The target was an ArpU family transcriptional regulator from Liquorilactobacillus satsumensis.

Target sequence: MLLDELNEEKTIQNVNTLLENYDRLKRIAHSSLDLKSPKFDDMPKAQSIKNPSEEKIVRRLQAKQEFDAINKSIENLPGEHGRYRYILKQLYIYRTRPVEKIYRELHIEKDAYSKLKREALLAFAESFLIEDLLDWSPKTEIEQKSDRI

Starting minibinder sequence: DDELERLLRRLARAPRVSPAGKFEVLRAARRAGLISRRLYRAARRFLRRKHADGADDEAFRVFRYLLRFIMRRLRQ

A model of the two together, with the target as the first chain:
């Protein structure tokens, strides 16, 4: 074959790993959104002595970039009536509803919900711009060796 | 006149604000030892992404924060 098939399971793992960190990224990025450096023309005298470390600034920039990219990708998810967006927001952003309530509000059965959730996660991976969540490996190197049989 | 003020004047001599101007300031700050390579790369990556997304107001706010950090170090 000229191209490997998408490894959907590993792709979904990569997405899930990222989205499980949403609350942590939000907290760090919220700190950055409140980058309350004193105003240039209104800086309190004593507070100018304490500068954030470069490592803190780097962490804040990276977290804000990830957080903003996650929100943008979720808002731009394709699909009819925003069902992908609804599912991912309920699962990873709001996290207040049991799965049962989620699919009942969508007026679908559990199996259809599981399919939509899988589709939403893969669609997120396809649209996510700041890092590659797609996994094209057909198998691990060990699994590739076993395929020679 | 200090070195940072000269850099700002050189980059702002036109009425136009550009992403390249921001990157030139960051490079100059790195060469002067006012920011590390790690901070320079993180800031460059962030600003490039924000400019690519058309989020120029946010790019400017973050650049202004970084510039203030640079200016504090320049004054020390």
């Amino acid at each position: 074959m000229l191209l490997d098939e998408l490894n959907e399971e590993k792709t979904i793992q990569n997405v899930n790993t990222l989205l499980e960190n949403y609350d942590r990224l939000k907290r760090i990025a919220h700190s950055s959104l409140d980058l309350k450096s004193p105003k240039f023309d209104d800086m309190p005298k004593a507070q100018s002595i304490k500068n954030p470390s470069e490592e803190k600034i780097v962490r804040r920039l990276q977290a804000k970039q990830e957080f903003d990219a996650i929100n943008k990708s979720i808002e731009n998810l394709p699909g009819e009536h925003g069902r992908y967006r609804y599912i991912l927001k309920q699962l990873y952003i709001y996290r207040t509803r049991p799965v049962e309530k989620i699919y009942r509000e969508l007026h679908i059965e559990k199996d259809a919900y599981s399919k939509l959730k899988r589709e939403a996660l893969l669609a997120f991976a396809e649209s996510f711009l700041i890092e590659d969540l797609l996994d094209w490996s057909p198998k691990t190197e060990i699994e590739q060796k076993s395929d020679r049989i | 006149d200090d070195e940072l003020e000269r850099l700002l004047r050189r980059l702002a001599r036109a009425p136009r604000v550009s992403p390249a101007g921001k990157f030139e300031v960051l490079r100059a700050a790195r060469r002067a030892g006012l920011i590390s390579r790690r901070l320079y790369r993180a800031a460059r990556r962030f600003l490039r992404r924000k400019h690519a997304d058309g989020a120029d107001d946010e790019a400017f706010r973050v650049f202004r924060y970084l510039l203030r950090f640079i200016m504090r170090r320049l004054r020390q």

All structures and binding outcomes described here were computed, and none was measured.

The first mutant was S36L. Binder S36 lay in a loop and hydrogen-bonded to target E54 through both its side chain and its backbone. The edit was predicted to be strongly deleterious, and the starting design remained the baseline. No reliable bound arrangement emerged. Leucine has no hydroxyl to offer a carboxylate, so the loss of that bond, perhaps together with the added bulk, probably unsettled the loop.

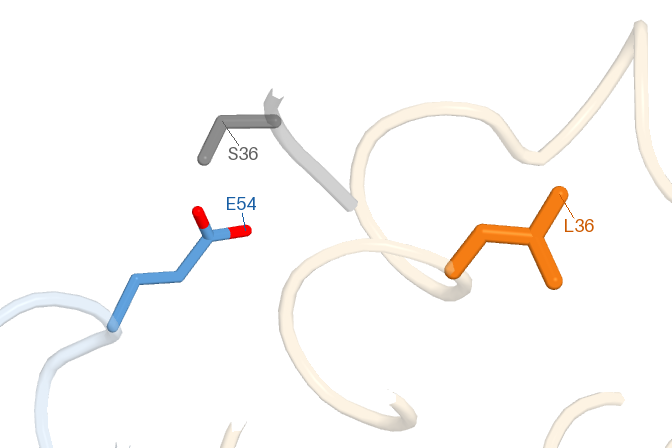
S36L beside target E54, overlaid on the earlier pose, with the old side chain in gray, the new one in orange and target residues in blue. In every panel, a dashed line is a polar contact in that particular model; the text goes by what most predictions agree on, which may be fewer bonds.

F46D changed a phenylalanine in the binder's third helix that rested against target L61, K64 and Q65. Predicted affinity decreased sharply, and the model could not place the mutant with confidence. Although aspartate might seem a partner for target K64, the patch probably needed a broad nonpolar face to cover the leucine and the aliphatic stems of its neighbors.

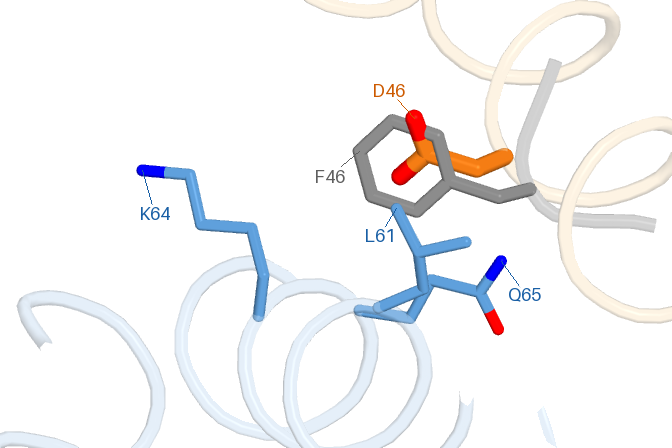
F46D with target L61, K64 and Q65.

The mutant I35F/L39I/Y65A altered three hydrophobic binder residues. I35 grazed target E54, L39 packed against target E54, I57 and V58, and Y65, in the fourth helix, lay on target L35 and I57. The combination was predicted to impair binding severely, leaving no dependable pose. Removing the tyrosine ring and moving the branch point of residue 39 may both have spoiled the fit around target I57, but their effects were not separated.

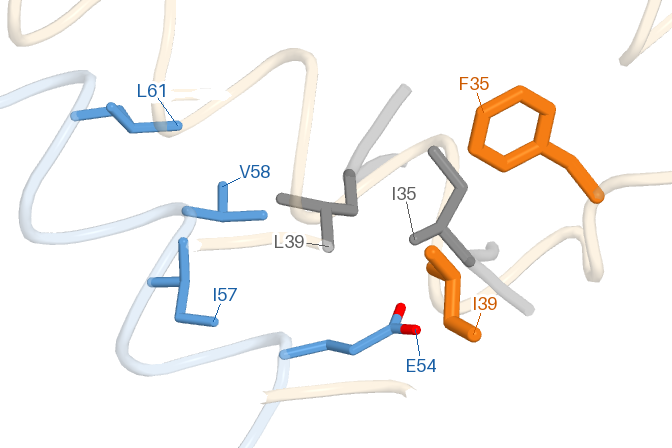
L39I and I35F on the earlier pose, with target E54, I57, V58 and L61.

I35F/A43E/Y65W repeated the loop edit, enlarged the ring that lay on target L35 and I57, and put a charge at binder A43, which lightly touched target L61. This was predicted to be very damaging, and the binding geometry became uncertain. A glutamate beside leucine or an oversized ring could have been responsible, as could I35F, which this mutant shared with the previous one.

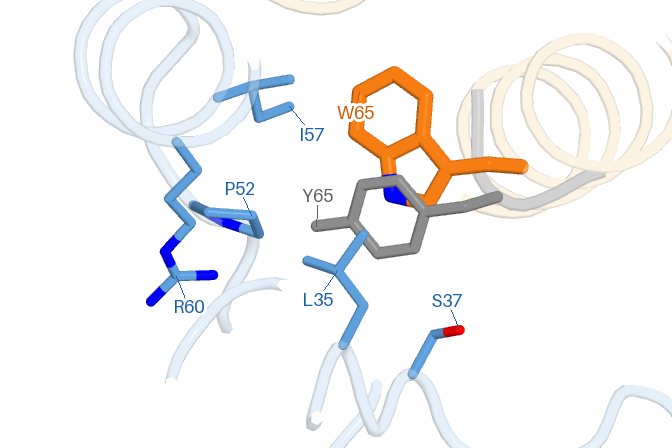
Y65W on the earlier pose, near target L35, S37, P52, I57 and R60.

In E58S/L66V, both edits fell in the fourth helix. Binder E58 formed a salt bridge with target K64 while sitting near the like charge of target D68, and binder L66 just reached target I57. The pair was expected to hurt, though less than the preceding mutants, and gave no trustworthy pose. Losing the salt bridge may have outweighed any relief from repulsion, and valine is also a poorer helix former than leucine.

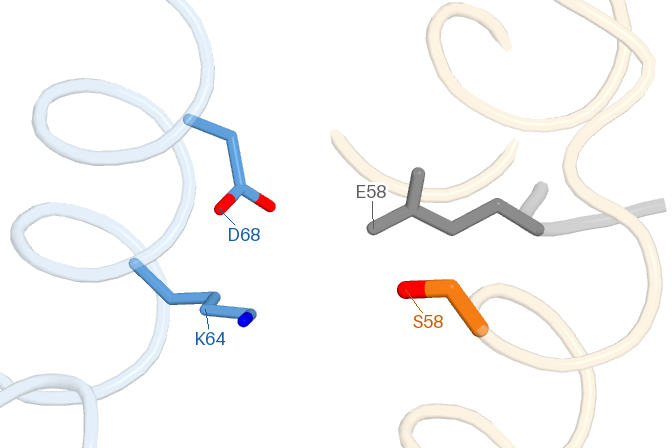
E58S with target K64 and D68.

R61I/M71R/L74R changed three residues of the same binder helix, none of which had a persistent contact with the target. Predicted affinity fell steeply, with no well-defined complex. The interface contacts did not explain this. One possibility was that replacing two hydrophobic residues with arginine disturbed the binder's own fold.

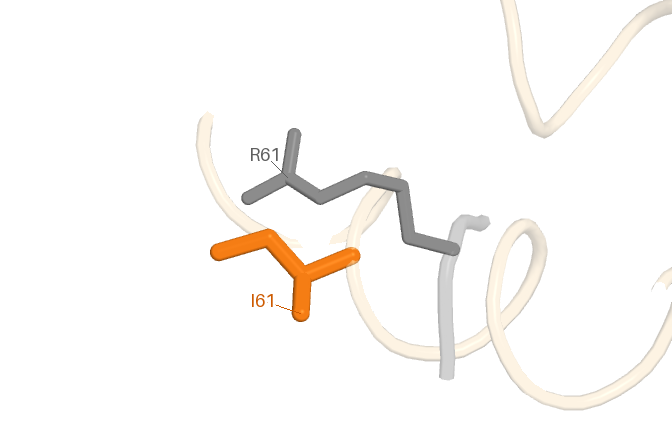
R61I, with no target residue near enough to be drawn.

L34Y/S36Y/R68M placed two tyrosines in the binder's loop, where L34 brushed target E54 and S36 hydrogen-bonded to it, and replaced binder R68, which skimmed target S37. The mutant was predicted to be highly deleterious and could not be docked convincingly. As with S36L, the small hydrogen-bond donor was gone, and tyrosine's hydroxyl probably sat too far out to substitute. The other edits may have contributed.

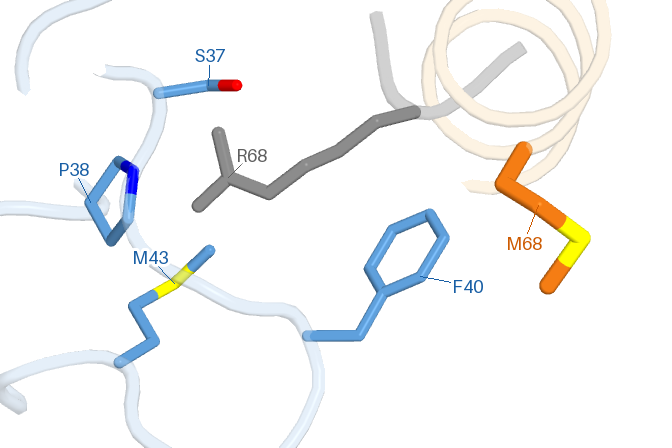
R68M on the earlier pose, near target S37, P38, F40 and M43.

K50E/L66R/R72T reversed the charge of binder K50, the salt-bridge partner of target D68. It also replaced binder L66, at the fringe of target I57, and binder R72, which had no lasting contact. The set was expected to hurt badly, and no credible pose was found. An acid facing target D68 and a charge beside target I57 were both plausible causes.

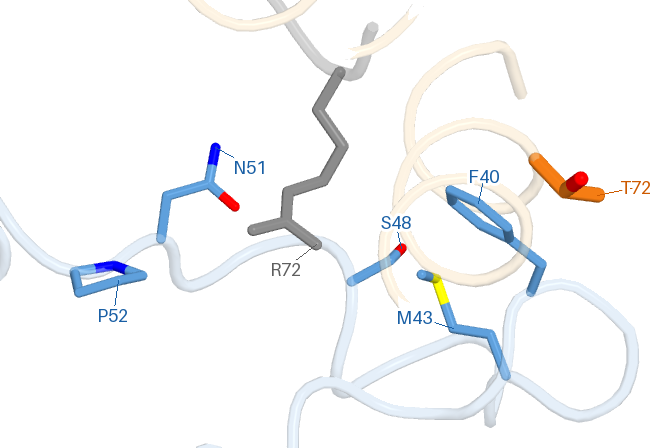
R72T on the earlier pose, near target F40, M43, S48, N51 and P52.

R16Q removed a positive charge from a binder loop position that made no regular contact with the target. It was predicted to improve binding, and this mutant became the baseline. Q16 did not engage the target either, but elsewhere binder R38 gained a salt bridge with target E55. The benefit was presumably indirect, perhaps a small adjustment in how the binder sat.

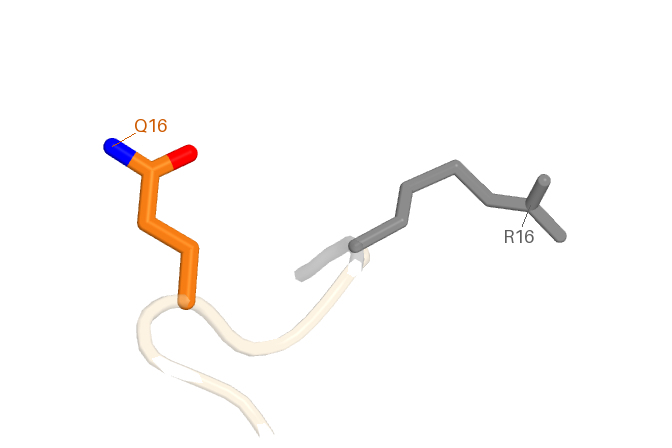
R16Q, with the old binder overlaid on the new pose and no target residue within drawing range.

On that background, S36Y/K50F/E58D changed the binder residues that bonded to target E54, D68 and K64, respectively. It was predicted to impair binding greatly, and its placement was unresolved. The aromatic rings probably could not replace the polar bonds, while aspartate kept the charge at 58 with less reach. No single edit could be blamed.

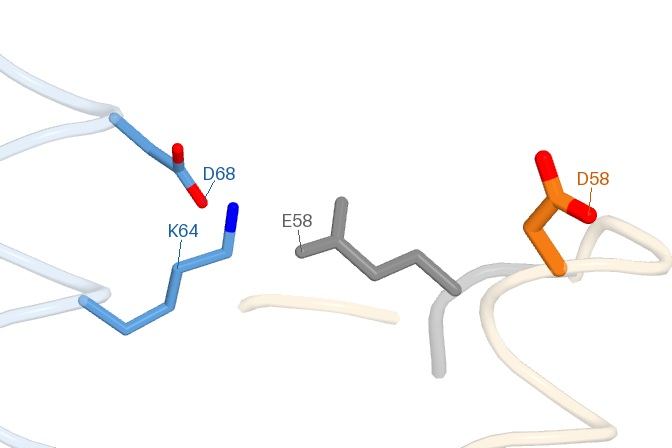
E58D on the earlier pose, with target K64 and D68.

R49F replaced an arginine in the binder's third helix that, in this baseline, only grazed target L129. The edit was predicted to be neutral and was not retained. The pose shifted, and F49 settled against target Q65 and I130. The site evidently had room for a ring, but the new packing may have been offset by the shift.

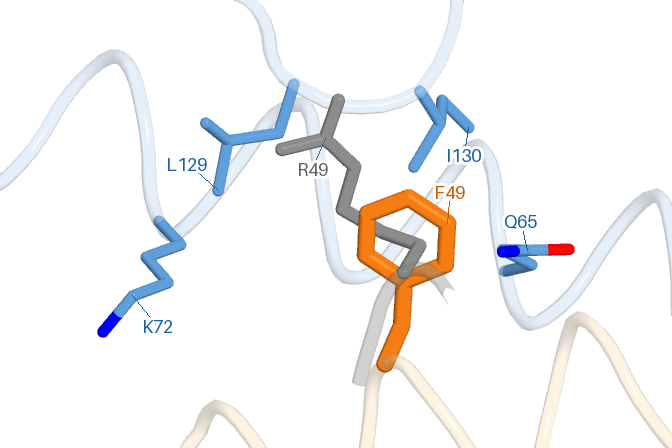
R49F with target Q65, K72, L129 and I130.

I35L/L66F/R72Q changed binder I35, which brushed target E54, binder L66, which lightly touched target I57 and L61, and binder R72, which now rested on target N51. Predicted affinity decreased markedly, and no pose could be trusted. Such modest contacts offered little explanation, although the edits at 35 and 66 may have upset packing within the binder.

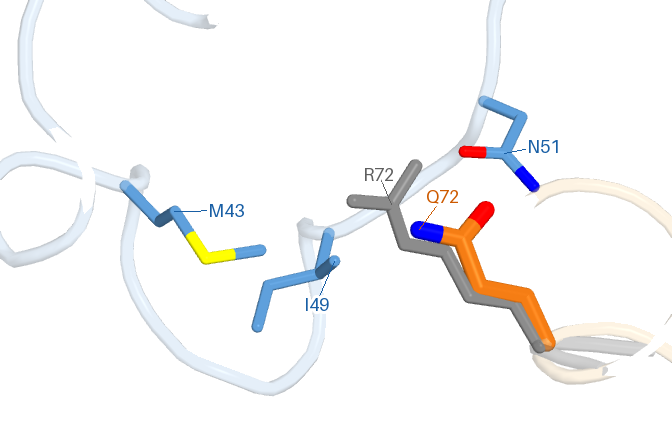
R72Q on the earlier pose, near target M43, I49 and N51.

K22Q/R49F/R72L removed three positive charges from the binder. K22, in the second helix, had no stable target contact, R49 grazed target L129, and R72 lay on target N51. The mutant was predicted to be advantageous and became the baseline. F49 now packed against target Q65, D68, A69 and I130, while Q22 stayed clear and L72 only brushed target N51. Binder R73 stopped packing on target E54 but kept its salt bridge. The broader seat for F49 may have helped, yet R49F alone had been neutral, so the gain seemed to require at least one of its companions.

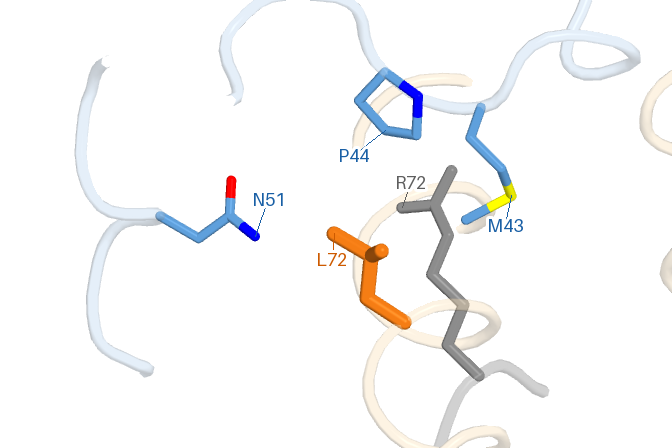
R72L with target M43, P44 and N51.

I35L/R64Q/R73A changed binder I35, at the edge of target E54, binder R64, which had no consistent contact, and binder R73, which was salt-bridged to target E54. It was predicted to be severely damaging. The pose moved, none of the new residues held a contact, and binder Y65 lost its packing on target L35. The missing salt bridge was a likely cause, though I35L had also appeared in an earlier unfavorable mutant.

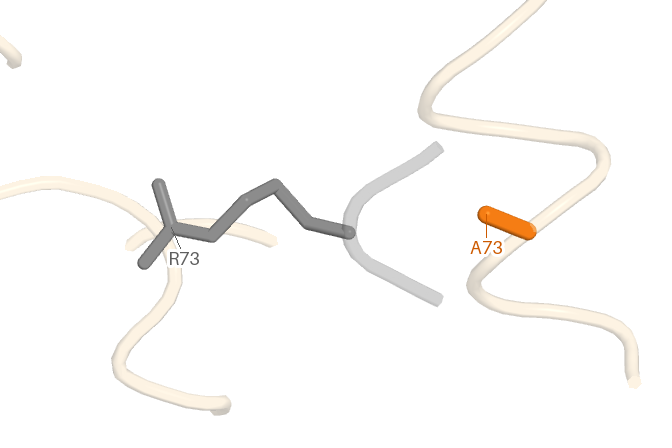
R73A, with the old binder overlaid on the new pose and no target residue close enough to show.

F49R/D53E restored arginine where binder F49 covered target Q65, D68, A69 and I130, and lengthened binder D53, which packed against target K72 and formed a salt bridge with it. The pair was predicted to be deleterious, and the baseline stood. R49 kept its packing only on target Q65 and I130, and E53 scarcely reached target K72. Reduced packing and the lost salt bridge could each have mattered, since a preserved charge need not preserve the geometry of an ion pair.

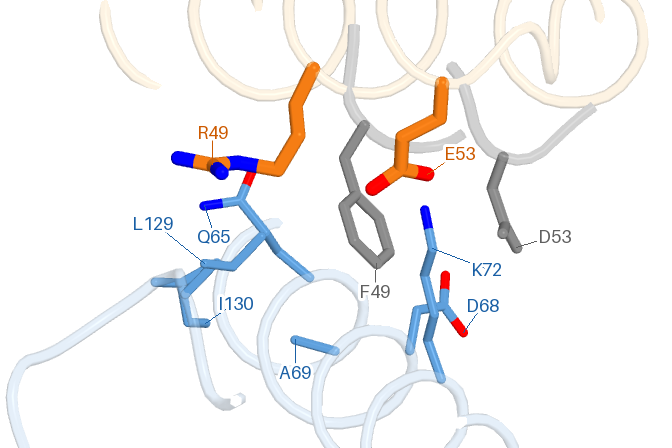
F49R and D53E with target Q65, D68, A69, K72, L129 and I130.

D56E/V62T made two small changes in the binder's fourth helix, where D56 had no sustained target contact and V62 lightly touched target L61. Predicted affinity increased, and both edits were kept. E56 remained out of contact and T62 still only grazed target L61, so the contacts did not account for the gain. Glutamate's greater helix propensity may have played a part.

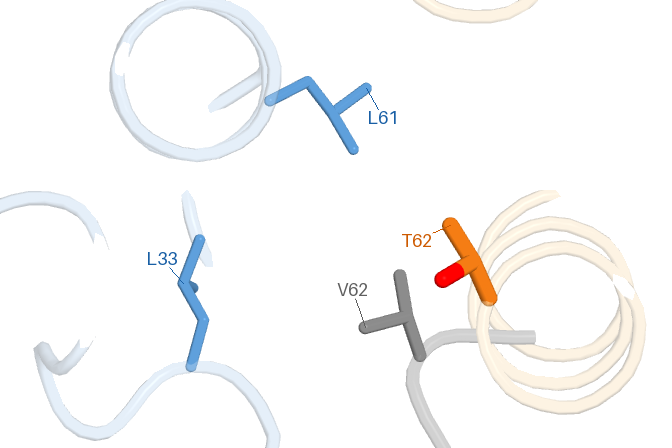
V62T with target L33 and L61.

This mutant was the best design overall. It carried R16Q/K22Q/R49F/D56E/V62T/R72L, had a confidently modelled interface, and was predicted to bind far better than the starting design.

Final minibinder sequence: DDELERLLRRLARAPQVSPAGQFEVLRAARRAGLISRRLYRAARRFLRFKHADGAEDEAFRTFRYLLRFIMLRLRQ

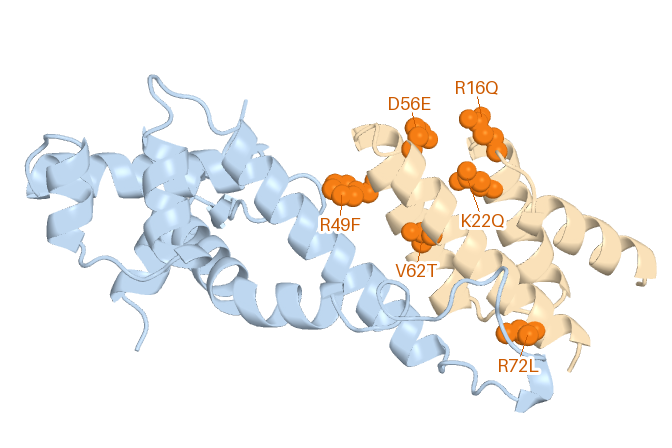
The final complex, with the target in pale blue, the binder in pale orange and the side chains that differ from the start as orange spheres.

The predictions favored a binder that laid hydrophobic side chains along the target's helical face. Binder L39, A42, Y65 and F69 together covered target I57 and V58, F46 covered target L61, K64 and Q65, and F49 extended the packing to target A69 and I130. Around these, the preferred polar residues were a small hydrogen-bond donor at binder 36 and arginine at 73 for target E54, arginine at 38 for target E55, glutamate at 58 for target K64, lysine at 50 for target D68, and aspartate at 53 for target K72.

The clearest things to avoid, each shown by a single edit, were leucine in place of binder S36 and an acid in place of F46. Combined edits also argued, less directly, against breaking the salt bridges or changing binder I35, Y65 and L66. The predicted gains came from mutants that left these positions intact and changed the periphery, mostly by shedding positive charge or making conservative substitutions.